Shaping a nanobody against a DUF4253 protein

A tryptophan on a beta strand, with phenylalanines, a loop tyrosine and acidic side chains for company, marks the site considered here on a DUF4253 domain-containing protein from Flavobacteriales. The binder is a nanobody, whose variable loops are called CDR1, CDR2 and CDR3. Every structure and binding effect described here is computed, not measured.

The target sequence is: MKNIITYLFFFLALISCEQTKKLNTDETKLIQEINLDQEIAEKIKGLSTGVFEVSKGNKDRDILFEDFQNLKNYSKNLPKAIKIKATAENASQIVKRFKQVLKDKKLIVYKSAENYGNQDDIITILQSDNKFEALIFEATNGVNYDIHTQLIIDRLKDWDSKYGIELDGVGGDFVSGEFKNKPTDIPKFTKEMYDFCPDIVEQGVGSIKGLENTLKESNQFFLWWD

The starting nanobody is: QLQLQESGPGLVKPSETLSLTCTVSGGSINVFNQFWGWIRQPPGKGLEWIGHIFFGGGTKYNPSLENRVTISVDTSKNQFSLKLSSVTAADTAVYYCARGYIRGGSTGNFDYRGQGTLVTVSS

Modelled complex:
Amino acid sequence: MKNIITYLFFFLALISCEQTKKLNTDETKLIQEINLDQEIAEKIKGLSTGVFEVSKGNKDRDILFEDFQNLKNYSKNLPKAIKIKATAENASQIVKRFKQVLKDKKLIVYKSAENYGNQDDIITILQSDNKFEALIFEATNGVNYDIHTQLIIDRLKDWDSKYGIELDGVGGDFVSGEFKNKPTDIPKFTKEMYDFCPDIVEQGVGSIKGLENTLKESNQFFLWWD
Amino acid sequence: QLQLQESGPGLVKPSETLSLTCTVSGGSINVFNQFWGWIRQPPGKGLEWIGHIFFGGGTKYNPSLENRVTISVDTSKNQFSLKLSSVTAADTAVYYCARGYIRGGSTGNFDYRGQGTLVTVSS
């Protein structure tokens, strides 16, 4: 008798923890324009702290791309995207929970801004069937290190072919994600990552050995050019 | 939602080791761009940074405490811990565990902390 009642309470608590929030008229128009299902949008908004808004990506994209023949005209036919604010933890939950169902609708979801707990993070949903288009849309770059957007895309495509990757965050100066199959030669990969992105050591974890230990303990990667 | 919960004995005898554990829920401790640490507030005084640990094992400690402090992480339990040796009455304080971001600024700048736990050092 007590065990059945305890299980029923636990089961009801799990069901009651799922929240949704209704969309306003402007939001309903936005999600229809990108072919985002209303039920999915309401679940995402339930984890959020704001409202869906149009995203146009990095405001400096055209300047950053002006000298690159294959990228300079990207904004002339900009794909549709929307964004919404969430706490850092809920933003990560949104990306993890909805990545596959959104992919089935040719939508990619990622954290486009991390604000270090000072403000909410930003989630972007971009109409595309190519996860690497997020880096073009956000004009991800390390130009102070001569690392332009296409170099980052080429490196990530190489990692995808070798290890399989999922992207979780894509912003103006950072990319984060996960390996499906971690690199096996961790010391060699640590050197590769450091050479490509020195700031995760110099301004981050503090030592190449620290980076190596981090890569041993996790299937995550994080690239950042300050 | 991220939650940090301090646990450990509320009473410690002088000269013994204070040992606290922080249990992280609603998020993973194994996050590449974050660090985990401890601060304390003695009665009637301001907050004092004790130290923190980066995900890959690197630590940084308050120089005034560094010869007595060890911070460690147990990734399998999603926990990190504080050990402060050779305690005296001056170590009586509310102890908080906390999270910060590498990109979020200087050492000791935490964006989130637990509710705190009082530790009294007394005979």

Numbering runs sequentially along each chain, not by an antibody scheme. In the starting model, binder Phe32 in CDR1 nestles among target residues including Thr214, Phe221 and Phe222. In CDR2, binder Phe55 lies against target Thr214, Glu217 and Ser218. In CDR3, binder Arg103 meets target Tyr116, Phe174, Phe222 and Trp224 and forms salt bridges with target Glu114 and Asp173. Each mutant edits the binder, starting from the best design so far, and is compared with that design.

The mutant p.Phe35Ile + p.Gly105Val ranks better. Position 35 in CDR1 has no lasting contact with the target before or after, while the new valine in CDR3 only grazes target Gln203. Elsewhere, the salt bridges from binder Arg99 to target Glu89 and from binder Arg103 to target Glu114 disappear, as does the contact of binder Asp111 with target Tyr116. The contacts do not explain the gain. Both edits are carried forward.

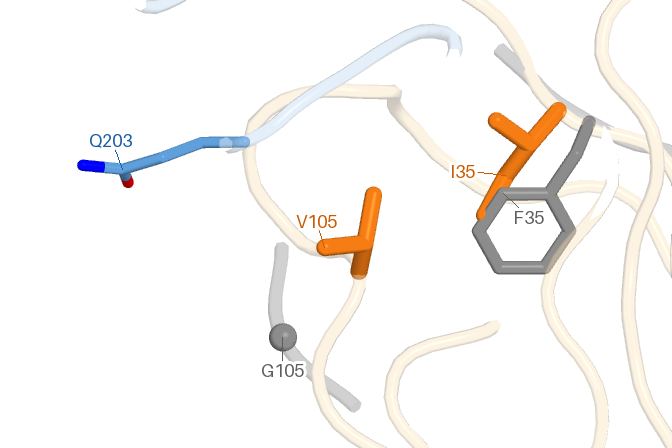
The edits p.Phe35Ile + p.Gly105Val are shown with target Gln203, with old side chains in gray, new ones in orange and target residues in blue. These views use one predicted model apiece and draw its polar contacts as dashes; some don't hold up in repeat predictions, and the text doesn't count them.

With p.Asp111Gly, predicted binding is weaker. This CDR3 aspartate rests against target Gly117, and without it the model cannot place the binder reliably. Glycine removes the side chain and frees the backbone, so it may cost both a contact and some loop order. Asp111 stays.

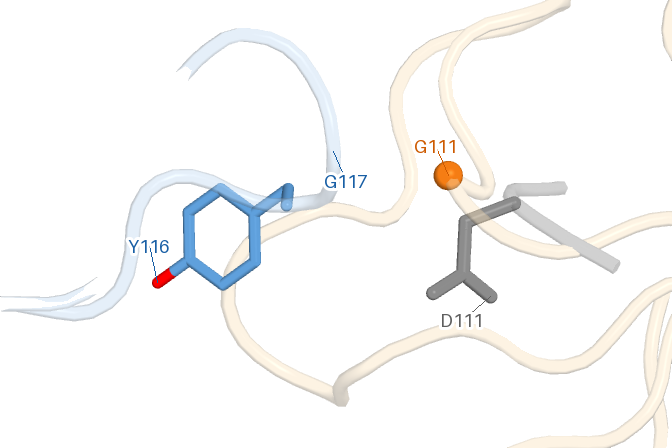
The edit p.Asp111Gly is shown with target Tyr116 and Gly117.

The mutant p.Phe32Leu + p.Asn33Met + p.Tyr101Ile + p.Arg103Phe ranks far worse and is dropped. Before editing, binder Asn33 hydrogen-bonds to target Glu114, and binder Tyr101 leans on target Tyr116. Binder Arg103 hydrogen-bonds to that same tyrosine and pairs with target Asp173 and Asp226. The replacements are all hydrophobic, so lost polar bonds are a plausible cause, as is the missing ring at position 32. No dependable structure emerges, and no single edit can be blamed.

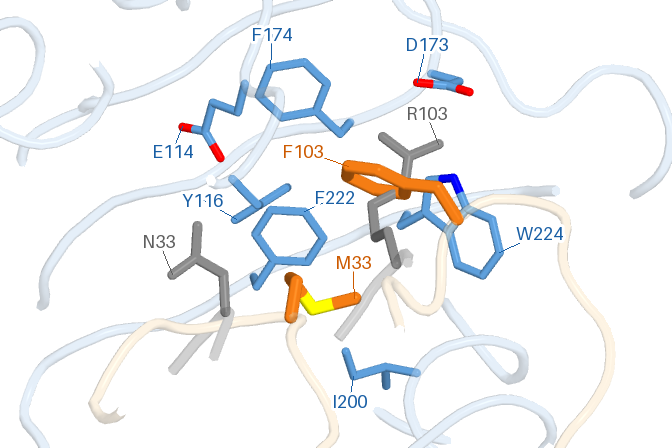
The edits p.Asn33Met + p.Arg103Phe are shown with target residues including Glu114, Tyr116, Asp173 and Trp224.

The pair p.Ile102Met + p.Gly104Arg is predicted to be tolerated, ranking about the same. In CDR3, methionine keeps the isoleucine's contacts with target Gly204 and Trp224 and adds Phe222, while arginine lies against target Tyr116, which glycine only skims. Binder Arg99 also regains its salt bridge. A busier interface is evidently not always a better one, and neither edit is kept from this mutant.

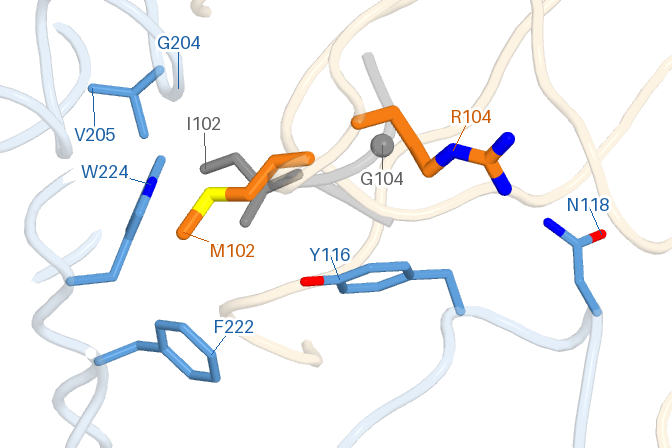
The edits p.Ile102Met + p.Gly104Arg appear with target residues including Tyr116, Gly204, Phe222 and Trp224.

In CDR2, p.Phe54Tyr + p.Gly58Tyr underperforms in silico. Binder Phe54 sits against target Val205 and Thr214, and binder Gly58 lightly brushes target Val205 and Gly210. The mutant's placement is uncertain. An added hydroxyl may suit this helical surface poorly, or a whole ring may crowd the space beside the former glycine. Both edits are set aside.

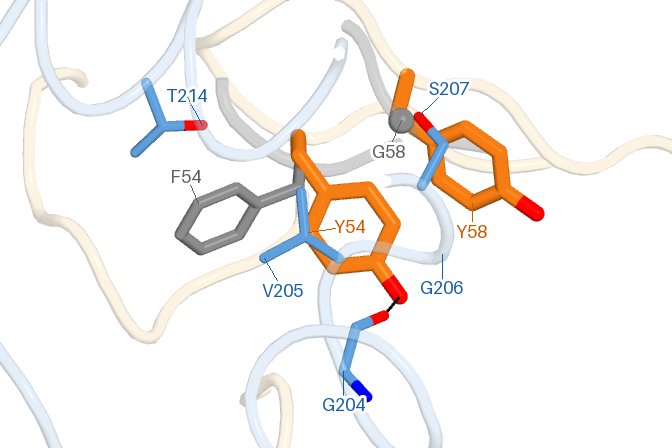
The edits p.Phe54Tyr + p.Gly58Tyr appear with target Gly204 through Ser207 and Thr214.

For p.Val31Thr + p.Lys60Asn + p.Val105Leu + p.Asp111Asn, predicted affinity is much lower. The original contacts are modest: binder Val31 just reaches target Gln220, binder Lys60 and Val105 skim the region around target Gln203, and binder Asp111 meets target Gly117. They hardly account for so large a loss, and the new contacts cannot be read with confidence. Losing Asp111 again is one possible contributor. The best design so far is unchanged.

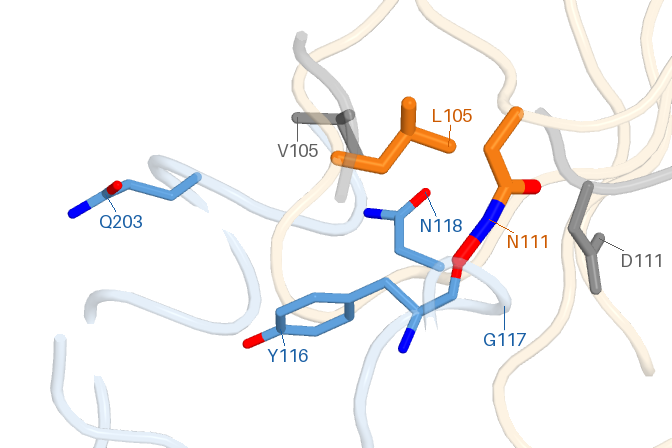
The edits p.Val105Leu + p.Asp111Asn are drawn with target Tyr116, Gly117, Asn118 and Gln203.

The mutant p.Phe32Ile + p.Lys60His + p.Arg103Trp + p.Val105Tyr is predicted to be severely damaging and is discarded. Tryptophan might seem a natural partner for target Tyr116, Phe222 and Trp224, but it cannot reproduce arginine's salt bridges to the target aspartates. Isoleucine also takes away the ring that meets target Phe221 and Phe222. Either loss could matter, though the model offers no trustworthy arrangement to inspect.

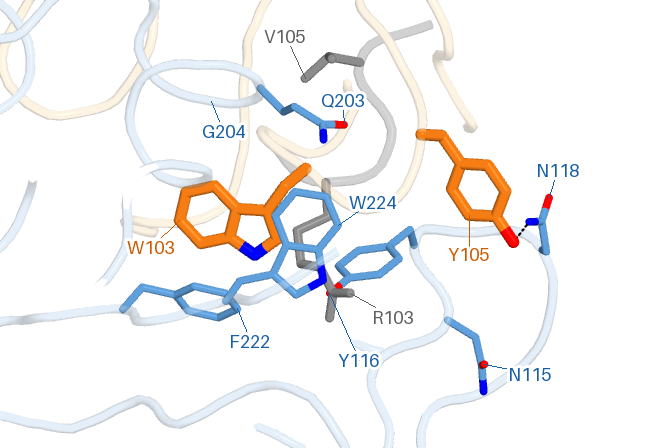
The edits p.Arg103Trp + p.Val105Tyr are drawn with target residues including Tyr116, Gln203, Phe222 and Trp224.

With p.Gly56His + p.Arg103Val, predicted binding is much weaker. The backbone of binder Gly56 in CDR2 hydrogen-bonds to target Asn213, a close approach that histidine could disturb. Valine at 103 is short and uncharged, so it presumably cannot span the aromatic patch or engage the acids. The complex is left unresolved, and neither edit survives.

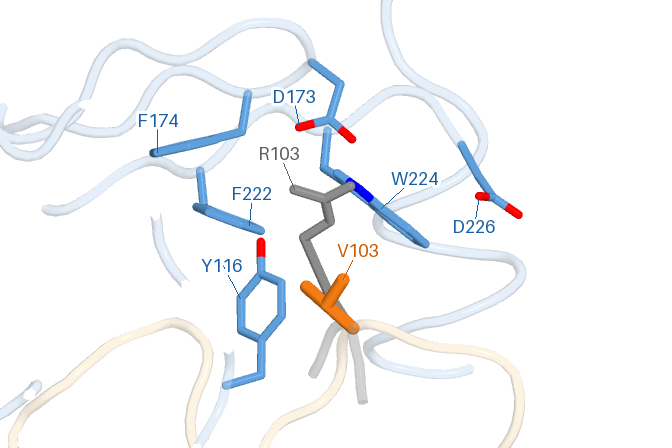
The edit p.Arg103Val is shown with target Tyr116, Asp173, Phe174, Phe222, Trp224 and Asp226.

The combination p.Phe55Val + p.Gly56Tyr + p.Tyr101Phe + p.Asp111Glu underperforms badly in silico. It shrinks the side chain lying against target Thr214, Glu217 and Ser218, enlarges the neighbouring glycine, and makes subtler changes facing target Tyr116 and Gly117. No convincing binding geometry results, and the mutant is dropped. Both mutants with a bulky residue at 56 fare poorly, which suggests limited room, although neither isolates that edit.

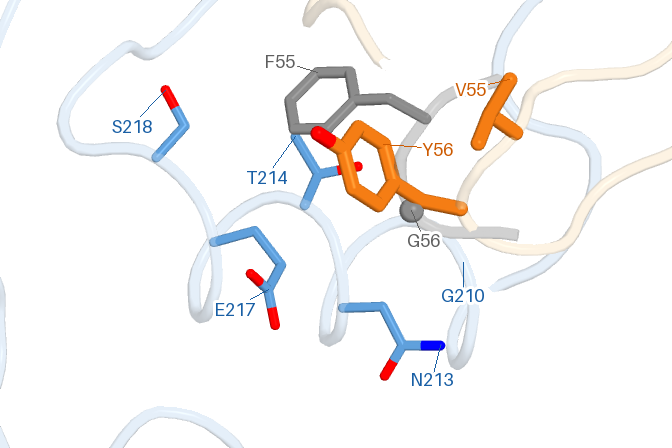
The edits p.Phe55Val + p.Gly56Tyr are shown with target Gly210, Asn213, Thr214, Glu217 and Ser218.

The combination p.Val31Thr + p.Gly58Thr + p.Gly104Arg + p.Ser106Glu is predicted to be advantageous. Binder Thr58 settles against target Val205 and binder Arg104 against target Tyr116, where the glycines make only glancing contact. Binder Thr31 keeps a light touch on target Gln220, and binder Glu106 gains one on target Gln203. Elsewhere, binder Leu2 and Arg99 re-engage target Glu89, and binder Asp111 returns to target Tyr116. Threonine may fill a small gap beside the helix, but the credit belongs to the set: Arg104 also appears in a neutral mutant, and Thr31 in a damaging one. All four edits are carried forward.

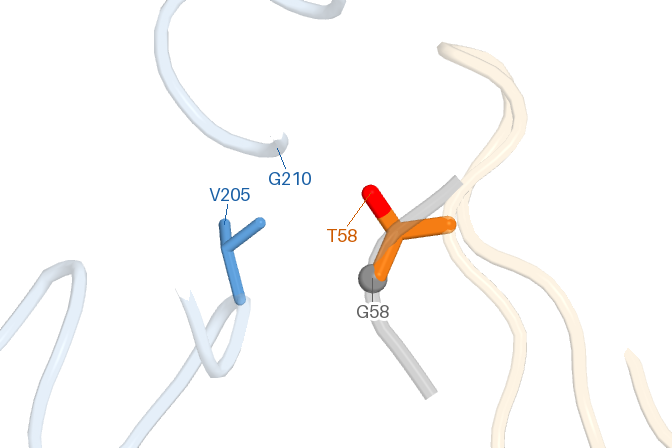
The edit p.Gly58Thr is shown with target Val205 and Gly210.

The single edit p.Phe32Tyr ranks far worse. Binder Phe32 fits against target Thr214, Gln220, Phe221 and Phe222 and makes a backbone hydrogen bond with Gln220. Tyrosine adds only a hydroxyl, yet the binder no longer finds a well-defined position. A reasonable inference is that this niche lacks the room or the hydrogen-bond partner that a buried hydroxyl needs. Phe32 stays.

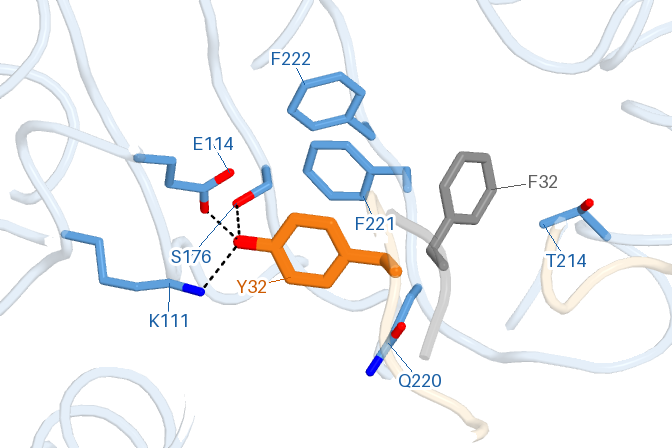
The edit p.Phe32Tyr appears with target residues including Thr214, Gln220, Phe221 and Phe222.

For p.Arg103Glu, predicted affinity is far lower. Arginine's flat, positive end suits both the rings of target Tyr116, Phe222 and Trp224 and the charges of target Asp173 and Asp226. Glutamate is shorter and would probably be repelled by those acids, though its position cannot be modelled reliably. A need for both reach and positive charge would also fit the mutants carrying phenylalanine, tryptophan or valine here. Arg103 stays.

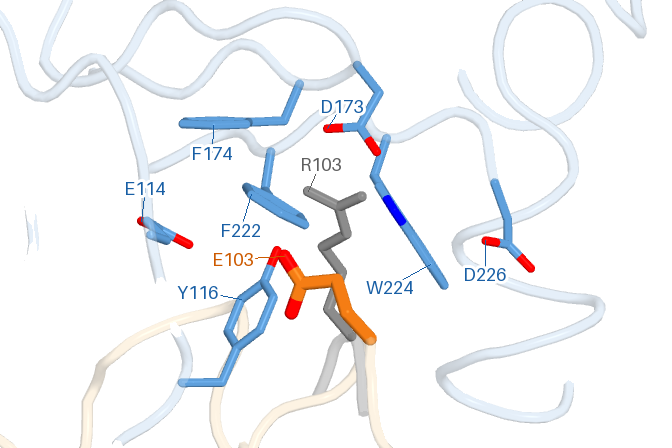
The edit p.Arg103Glu appears with target residues including Tyr116, Asp173, Trp224 and Asp226.

The mutant p.Gly26Val + p.Phe55Tyr + p.Tyr101Trp + p.Arg103Tyr is predicted to be heavily damaging. It alters a faint CDR1 contact with target Glu89, the ring beside target Thr214 and the ring beside target Tyr116, and yields no credible complex. Losing the charge of binder Arg103 may be enough to explain this, so little can be concluded about the other edits. None is kept.

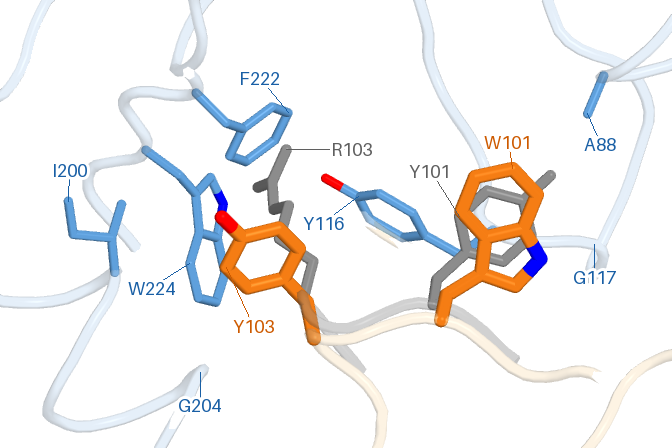
The edits p.Tyr101Trp + p.Arg103Tyr are drawn with target residues including Tyr116, Gly117, Phe222 and Trp224.

The single edit p.Phe55Leu outperforms the best design so far by a wide margin in silico. Leucine keeps the contacts with target Thr214 and Ser218, gives up Glu217, and gains a backbone hydrogen bond with Thr214. The smaller hydrophobic side chain may let CDR2 sit closer to the end of the target helix. Smaller is not necessarily better, since valine here, like tyrosine, appears in a much worse mutant, albeit among other edits. Leu55 is carried forward.

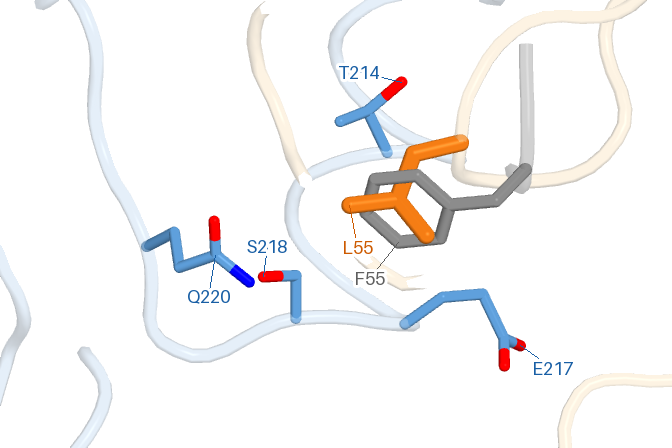
The edit p.Phe55Leu is drawn with target Thr214, Glu217, Ser218 and Gln220.

The best design overall is p.Val31Thr + p.Phe35Ile + p.Phe55Leu + p.Gly58Thr + p.Gly104Arg + p.Gly105Val + p.Ser106Glu. It ranks far better than the starting nanobody, and its interface is predicted with moderate confidence.

Its sequence is: QLQLQESGPGLVKPSETLSLTCTVSGGSINTFNQIWGWIRQPPGKGLEWIGHIFLGGTTKYNPSLENRVTISVDTSKNQFSLKLSSVTAADTAVYYCARGYIRRVETGNFDYRGQGTLVTVSS

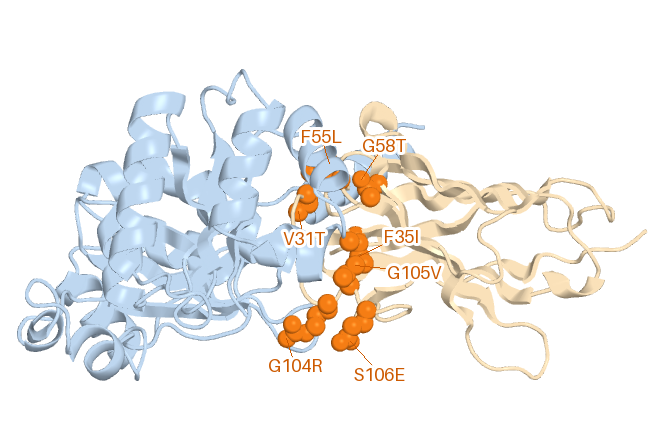
The whole final complex is shown with the target in pale blue, the binder in pale orange and the side chains that differ from the start as orange spheres.

The predictions favor a binder anchored by Arg103, long and positive among the target's aromatic rings and aspartates, and by Phe32, a plain hydrophobic ring against target Phe221 and Phe222. Beside target Thr214 they prefer leucine to phenylalanine at binder position 55, and beside target Gly117 they prefer aspartate to glycine at 111. Single edits support each of these choices. With less certainty, because the edits come in groups, they favor binder Thr58 against target Val205, binder Arg104 against target Tyr116, and keeping binder Asn33, Phe54, Gly56 and Tyr101. They disfavor a hydroxyl on the ring at 32 and an acid at 103, and probably also uncharged residues at 103 and bulky rings at 56 or 58.